The target is a cyclic nucleotide-binding domain-containing protein from Hyphomicrobiales.

Target sequence: MDFRQLARGLGTVINYAAGDVVFREGDEPAHAYIVLTGRIEVSSRGKLIEEVSEGRAFGIVSLIDRKPRSATAKAIAPSEIALVDAKQFRFMVETTPNFIWYVLSEVVDRLRATNSAL

Starting minibinder sequence: SEEERKEEENIYEAFIKILLAIFKVIRKGGLPGKFAIPDIAEVVKEYGPLLSEAGRKFLEEILRQLEEAARQ

Modelled complex:
Amino acid sequence: MDFRQLARGLGTVINYAAGDVVFREGDEPAHAYIVLTGRIEVSSRGKLIEEVSEGRAFGIVSLIDRKPRSATAKAIAPSEIALVDAKQFRFMVETTPNFIWYVLSEVVDRLRATNSAL
Amino acid sequence: SEEERKEEENIYEAFIKILLAIFKVIRKGGLPGKFAIPDIAEVVKEYGPLLSEAGRKFLEEILRQLEEAARQ
């Protein structure tokens, strides 16, 4: 199942220009984000953590643990992003089993990205 | 149904607790071999009695895949 189409219908789609900031380090979390098209750069204190391409998600950690954003997310190309709040995220998890496996994969990738900066 | 809904809620709660255990490792700058596997196994043990056999096997499969990933 392509959860991108579910996120597009369920959440709010926003278009960002290259250079637009999606969220900043320290912001209170309100959404997770799914890249429908484009490319997002996630960085902390000027250091690249990851680049997020089409079909991938970002912003899940802070939405779940309810701590301030630990990084800044910025569009580095024109980007179409689906925003899902906590209720919509829960709905996707509860109704889309493949989404659970995808989220686990993304969290593991984030862990590996963090470790590679050591 | 109400039973299916409760099953989904328990799976969601277990899943969130598993993610939180992993996030603790991430926030400490953890290594790939330290996915907080003991904490995750405890979540699977806690929620096992609350789930159907299918639900329990689902959580056990999550743990198995995380254990495999931790060996890399």
């Amino acid at each position: 199942m392509d959860f991108r189409q579910l996120a597009r219908g369920l959440g709010t789609v926003i278009n960002y220009a290259a250079g637009d900031v999606v969220f900043r380090e320290g912001d209170e979390p309100a959404h997770a984000y799914i890249v429908l098209t484009g490319r997002i750069e996630v960085s902390s204190r000027g250091k690249l953590i990851e680049e997020v391409s089409e079909g991938r998600a970002f912003g899940i950690v802070s939405l779940i643990d309810r701590k301030p954003r630990s990084a800044t997310a910025k569009a580095i190309a024109p980007s179409e992003i689906a925003l899902v709040d906590a209720k919509q995220f829960r709905f996707m998890v509860e109704t889309t089993p493949n989404f659970i496996w995808y989220v686990l994969s993304e969290v593991v990738d984030r862990l590996r990205a963090t470790n590679s900066a050591l | 149904s109400e039973e299916e809904r409760k099953e989904e809620e328990n799976i969601y709660e277990a899943f969130i607790k598993i993610l939180l255990a992993i996030f603790k490792v991430i926030r400490k700058g953890g290594l790939p071999g330290k996915f907080a596997i003991p904490d995750i196994a405890e979540v699977v043990k806690e929620y096992g009695p609350l789930l159907s056999e299918a639900g329990r096997k689902f959580l056990e499969e999550i743990l198995r895949q995380l254990e495999e990933a931790a060996r890399q």

Every structure and binding outcome here is a computed prediction, and nothing has been measured.

Does pairing Phe15Trp with Arg27Met help or harm binding? In the starting binder, our first template, Phe15 rests against the target's Val93, Ile100 and Val103, while Arg27 forms a salt bridge with target Asp65 and touches Lys67. The pair harms predicted binding and is dropped. The mutant cannot be placed reliably on the target, so contacts cannot tell us which mutation is responsible.

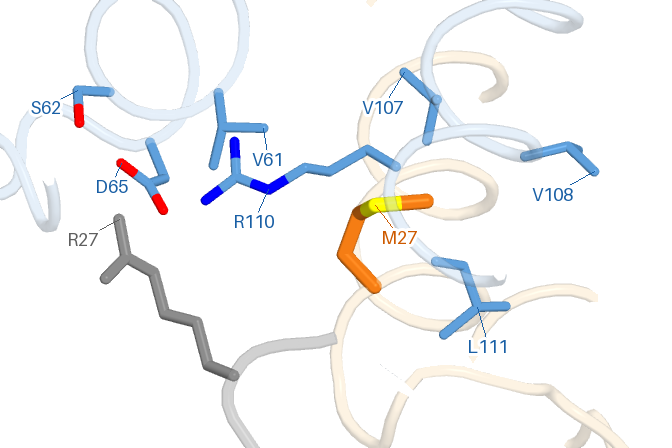
Arg27Met, overlaid on the template's pose near target Val61, Ser62 and Asp65, with the old side chain gray, the new one orange and target residues blue. Here and below, any dashes link polar atoms that lie close in one sampled model; only those that persist from model to model count as bonds in the text.

What do Glu8Ile, Phe23Ile and Gln65Arg do to affinity? Glu8 only grazes the target's Glu94, Phe23 lies against its Val61, Ile64 and Val107, and Gln65 meets its Trp101. Together they raise predicted affinity sharply, and this mutant becomes the template. Ile8 now sits against target Glu94, Ile23 trades target Val107 for Asp65, and Arg65 stays on Trp101. The binder's Arg27 also gains hydrogen bonds to the target backbone at Lys67 and Pro68. Removing a negative charge beside Glu94 may help, but no single mutation can take the credit.

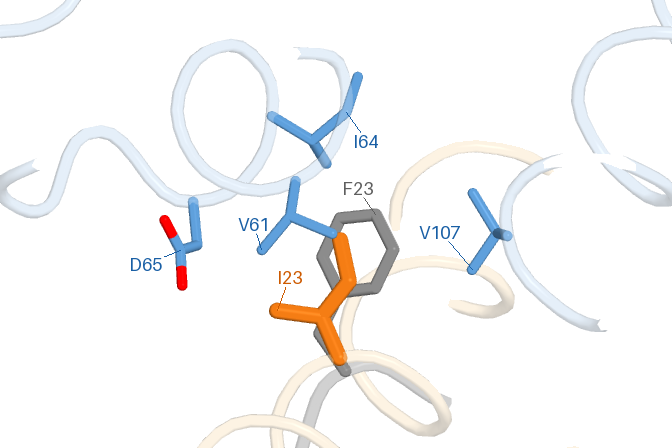
Phe23Ile beside the target's Val61, Ile64, Asp65 and Val107.

Is a mutant with Ile22Leu and Leu66Ile worth pursuing? Ile22 touches the target's Val107 and Leu111, and Leu66 its Leu104. Yes, it is predicted to bind better, and both mutations join the template. Leu22 keeps only Val107, while Ile66 still meets Leu104. Both swaps change branching without changing size, so a more comfortable fit is plausible, though the contacts don't explain the gain.

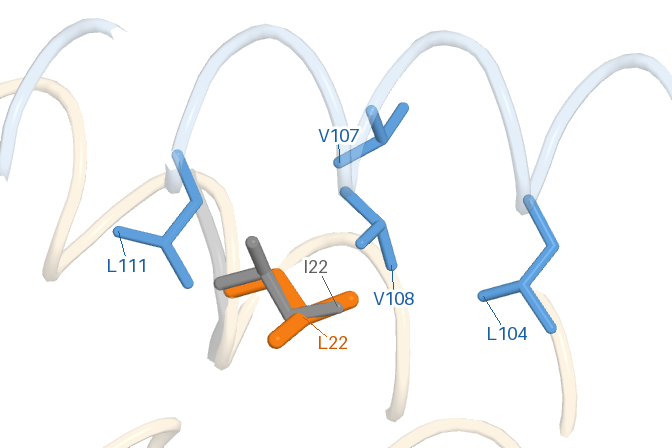
Ile22Leu among the target's Leu104, Val107, Val108 and Leu111.

Would Phe58Asp, replacing a ring that lies against the target's Ile100 and Trp101, be a step backward? Yes, modelled binding worsens greatly, and Phe58 stays. Asp58 still reaches Trp101 but loses Ile100. A short, charged side chain probably covers this hydrophobic patch poorly and pays a price for shedding its water.

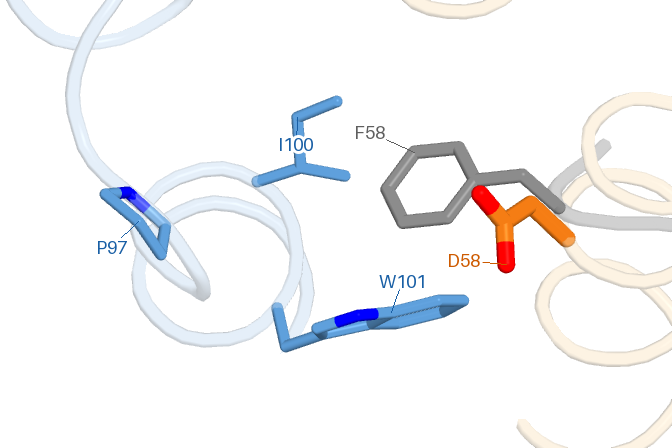
Phe58Asp with the target's Pro97, Ile100 and Trp101.

Does Leu22Val, which shortens a side chain touching the target's Val107, impair binding? Yes, predicted binding is impaired, so the template keeps leucine. Val22 actually touches both Val107 and Leu111, and the binder picks up contacts elsewhere with target Leu104 and Val108. Those additions don't explain the decline. One possibility is that valine, branched close to the backbone, suits the binder's first helix less well.

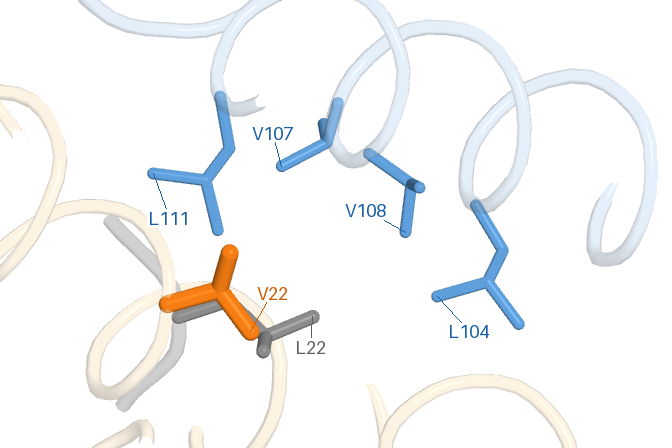
Leu22Val next to the target's Leu104, Val107, Val108 and Leu111.

Do Ile11His, Ile16Ser and Leu31Arg together improve affinity? Ile11 brushes the target's Ile100, Ile16 leans on its Ile64, and the backbone of Leu31 hydrogen-bonds to its Asn115. No, predicted affinity drops steeply, and the template is unchanged. His11 and Ser16 find no lasting partners, and Arg31 loses the hydrogen bond. Making the first helix's hydrophobic face more polar is a likely cost, although the three effects cannot be separated.

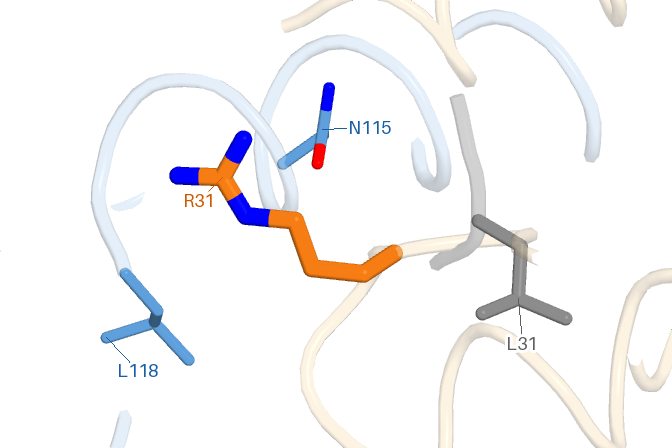
Leu31Arg near the target's Asn115 and Leu118.

Does Phe58Ala, which removes the ring from the target's Ile100 and Trp101, help or harm? It harms predicted binding severely and is set aside. Ala58 hardly reaches Trp101, and the binder's first helix loses contacts with target Val93 and Glu94. Since alanine is uncharged, losing the ring's bulk appears to be damaging in itself.

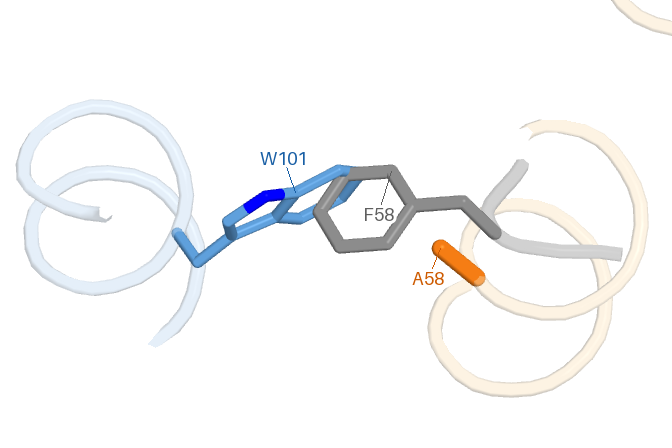
Phe58Ala beside target Trp101, with the template overlaid on the mutant's pose.

What does Phe15Met do to affinity, given that the ring spans the target's Val93, Ile100 and Val103? It lowers computed affinity a great deal, so Phe15 remains. Met15 holds only Ile100, and the binder's Ile8, Ile16 and Phe58 lose contacts too. Methionine is hydrophobic, but its slim, flexible chain probably cannot replace a broad ring that helps seat its neighbours.

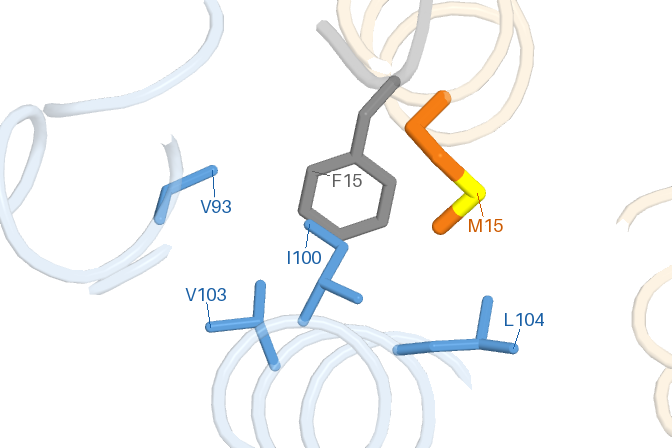
Phe15Met among the target's Val93, Ile100, Val103 and Leu104.

Is Arg65Lys worth pursuing, where the binder's arginine lies along the target's Trp101? Not for binding, which is predicted to be about the same, so arginine stays. Lys65 keeps the contact. Both residues offer a long chain with a positive tip, and either seems to suit the tryptophan ring.

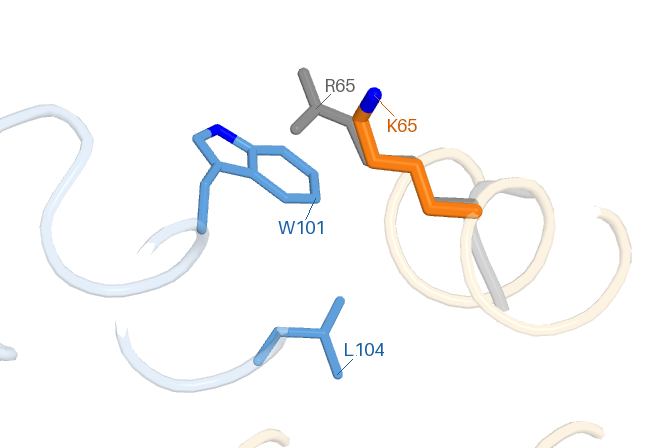
Arg65Lys with the target's Trp101 and Leu104.

Would Leu22Tyr with Val25Met be a step backward? Leu22 sits against the target's Val107, and Val25 against its Leu111. Yes, binding is expected to worsen, and neither is kept. Tyr22 shifts to target Val108 and Leu111, while Met25 has no stable contact. The binder's Arg27 also loses a hydrogen bond to target Ser62 and lies near the like charge of Lys67. The larger side chains may push the helix out of position, though either could be responsible.

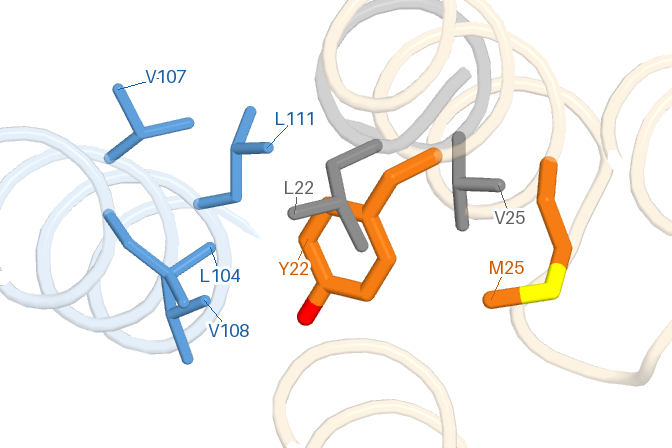
Leu22Tyr and Val25Met facing the target's Leu104, Val107, Val108 and Leu111.

Does Phe58Val impair binding at the spot where phenylalanine covers the target's Ile100 and Trp101? Yes, predicted binding suffers, and the template stands. Val58 only skims Trp101, and the binder loses contacts with target Val107, Arg110 and Leu111. The setback is smaller than with alanine or aspartate, suggesting that a medium hydrophobic side chain does part of the ring's job.

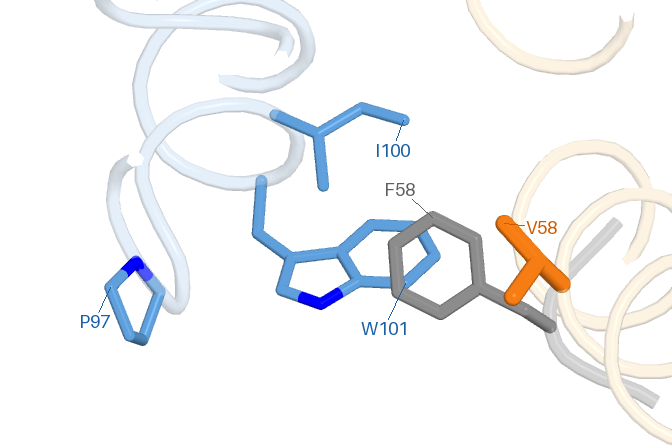
Phe58Val near the target's Pro97, Ile100 and Trp101.

Does Gly33Leu improve affinity? This glycine, in the binder's second helix, has no consistent contact with the target. Yes, predicted affinity improves, and the mutant becomes the template. Leu33 reaches target Val108, and the backbone of the binder's Gly30 gains a hydrogen bond to target Asn115. The new packing, perhaps aided by a steadier helix, seems to outweigh contacts lost by the binder's Leu19, Phe35 and Ile66.

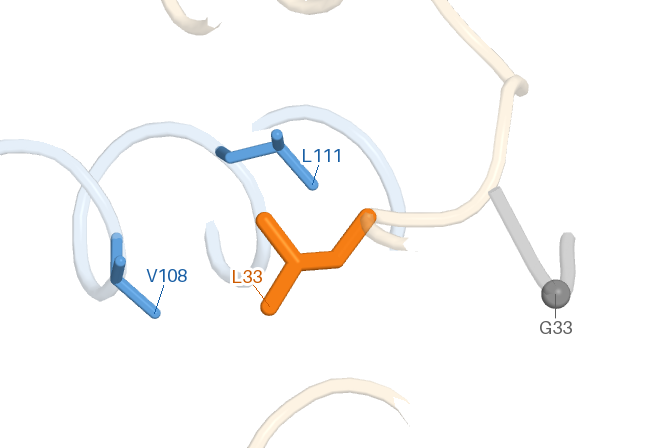
Gly33Leu beside target Val108 and Leu111, with the earlier binder overlaid on the mutant's pose.

Does Gln72Tyr help or harm at the binder's tail, where glutamine just brushes the target's Arg112? Neither, really, according to the prediction, so Gln72 stays. Tyr72 makes the same glancing contact, perhaps because the chain end is too mobile to hold a ring in place.

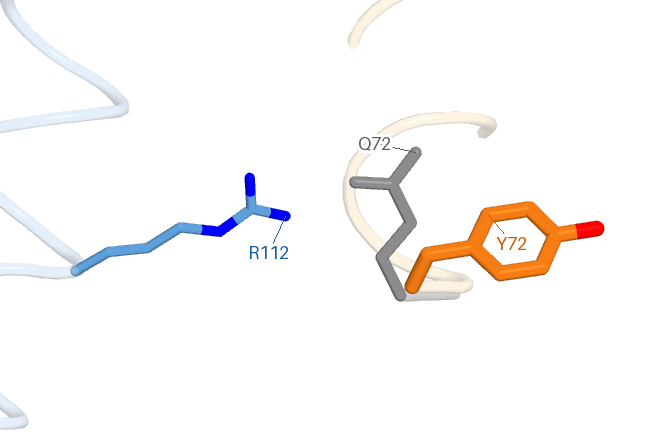
Gln72Tyr near the target's Arg112.

What does Leu31Thr do to affinity, in the binder loop that hydrogen-bonds to the target's Asn115? Nothing meaningful: computed affinity holds steady, as does the template. Thr31 keeps the bond. Because it comes from the backbone, the leucine side chain is probably dispensable.

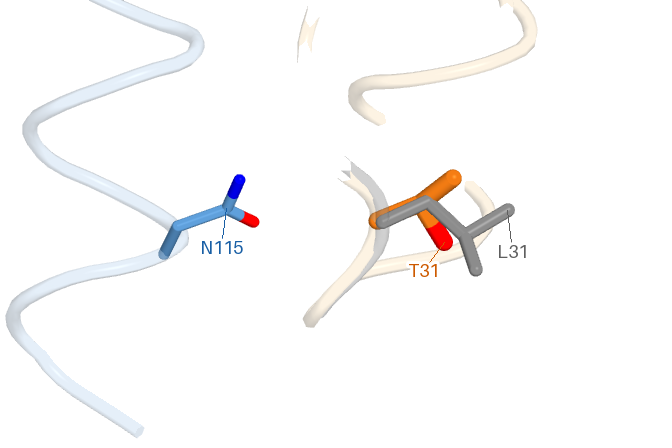
Leu31Thr beside the target's Asn115.

Is the combination of Glu9Arg, Val25Leu and Leu31Gly worth pursuing? Glu9 grazes the target's Arg90, Val25 touches its Leu111, and Leu31 bonds to its Asn115. Not for binding, which is essentially unchanged in the prediction, so none is carried forward. All three new residues keep those contacts. Elsewhere, the binder's Leu19 and Ile26 gain contacts while Phe15, Gly30 and Leu33 lose some, and these shifts may cancel.

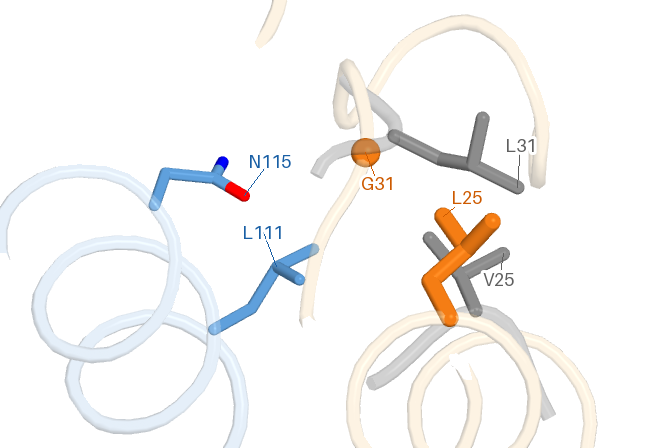
Leu31Gly and Val25Leu with the target's Leu111 and Asn115.

Does Gln72Asp improve affinity, where glutamine lightly touches the target's Arg112? No, predicted affinity is steady, and the template stays. Despite its opposite charge, Asp72 forms no salt bridge with Arg112 and remains at the fringe, where water probably weakens the attraction.

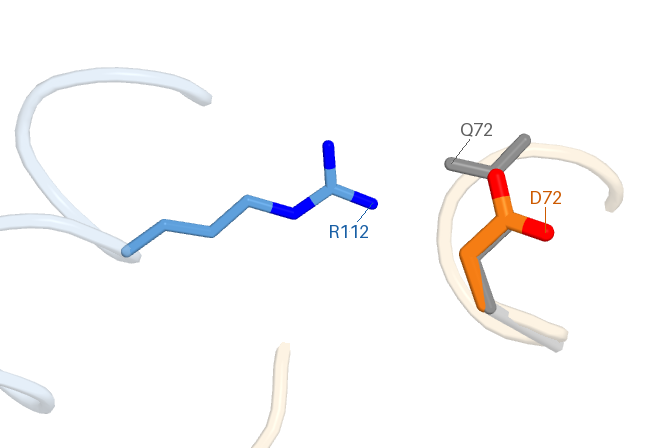
Gln72Asp near the target's Arg112.

The best design overall carries Glu8Ile, Ile22Leu, Phe23Ile, Gly33Leu, Gln65Arg and Leu66Ile. It is predicted to bind far better than the start, with a confidently modelled interface.

Final sequence: SEEERKEIENIYEAFIKILLALIKVIRKGGLPLKFAIPDIAEVVKEYGPLLSEAGRKFLEEILRRIEEAARQ

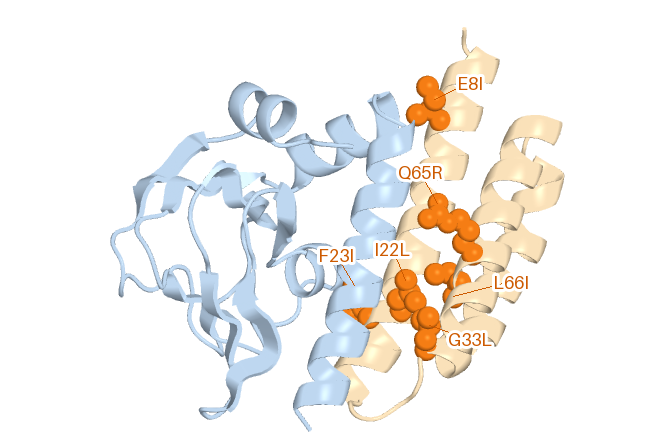
The final complex, with the target pale blue, the binder pale orange and side chains that differ from the start as orange spheres.

Against this target, the predictions favor a hydrophobic binder face anchored by two aromatic rings. Phe15 covers the target's Val93, Ile100, Val103 and Leu104, and Phe58 covers its Ile100 and Trp101. Aliphatic side chains extend that face: binder positions 16, 19, 20 and 23 gather around target Ile64, and positions 22, 25 and 26 follow target Val107 and Leu111. Leucine is favored over valine at binder position 22 and over glycine at 33. The binder's Ile8, Ile23, Arg65 and Ile66 arrived in groups, so their individual value is uncertain.

Polar contacts border this face. The binder's Arg27 pairs with target Asp65 and Ser62, and its loop backbone at 30 and 31 bonds to target Asn115. Binder position 31 tolerates threonine or glycine, 65 takes arginine or lysine, and neither substitution at 72 matters much. The predictions argue against shrinking either aromatic anchor or putting a negative charge at 58 and, more tentatively, against polar residues at 11 and 16 or extra bulk at 22 and 25 together.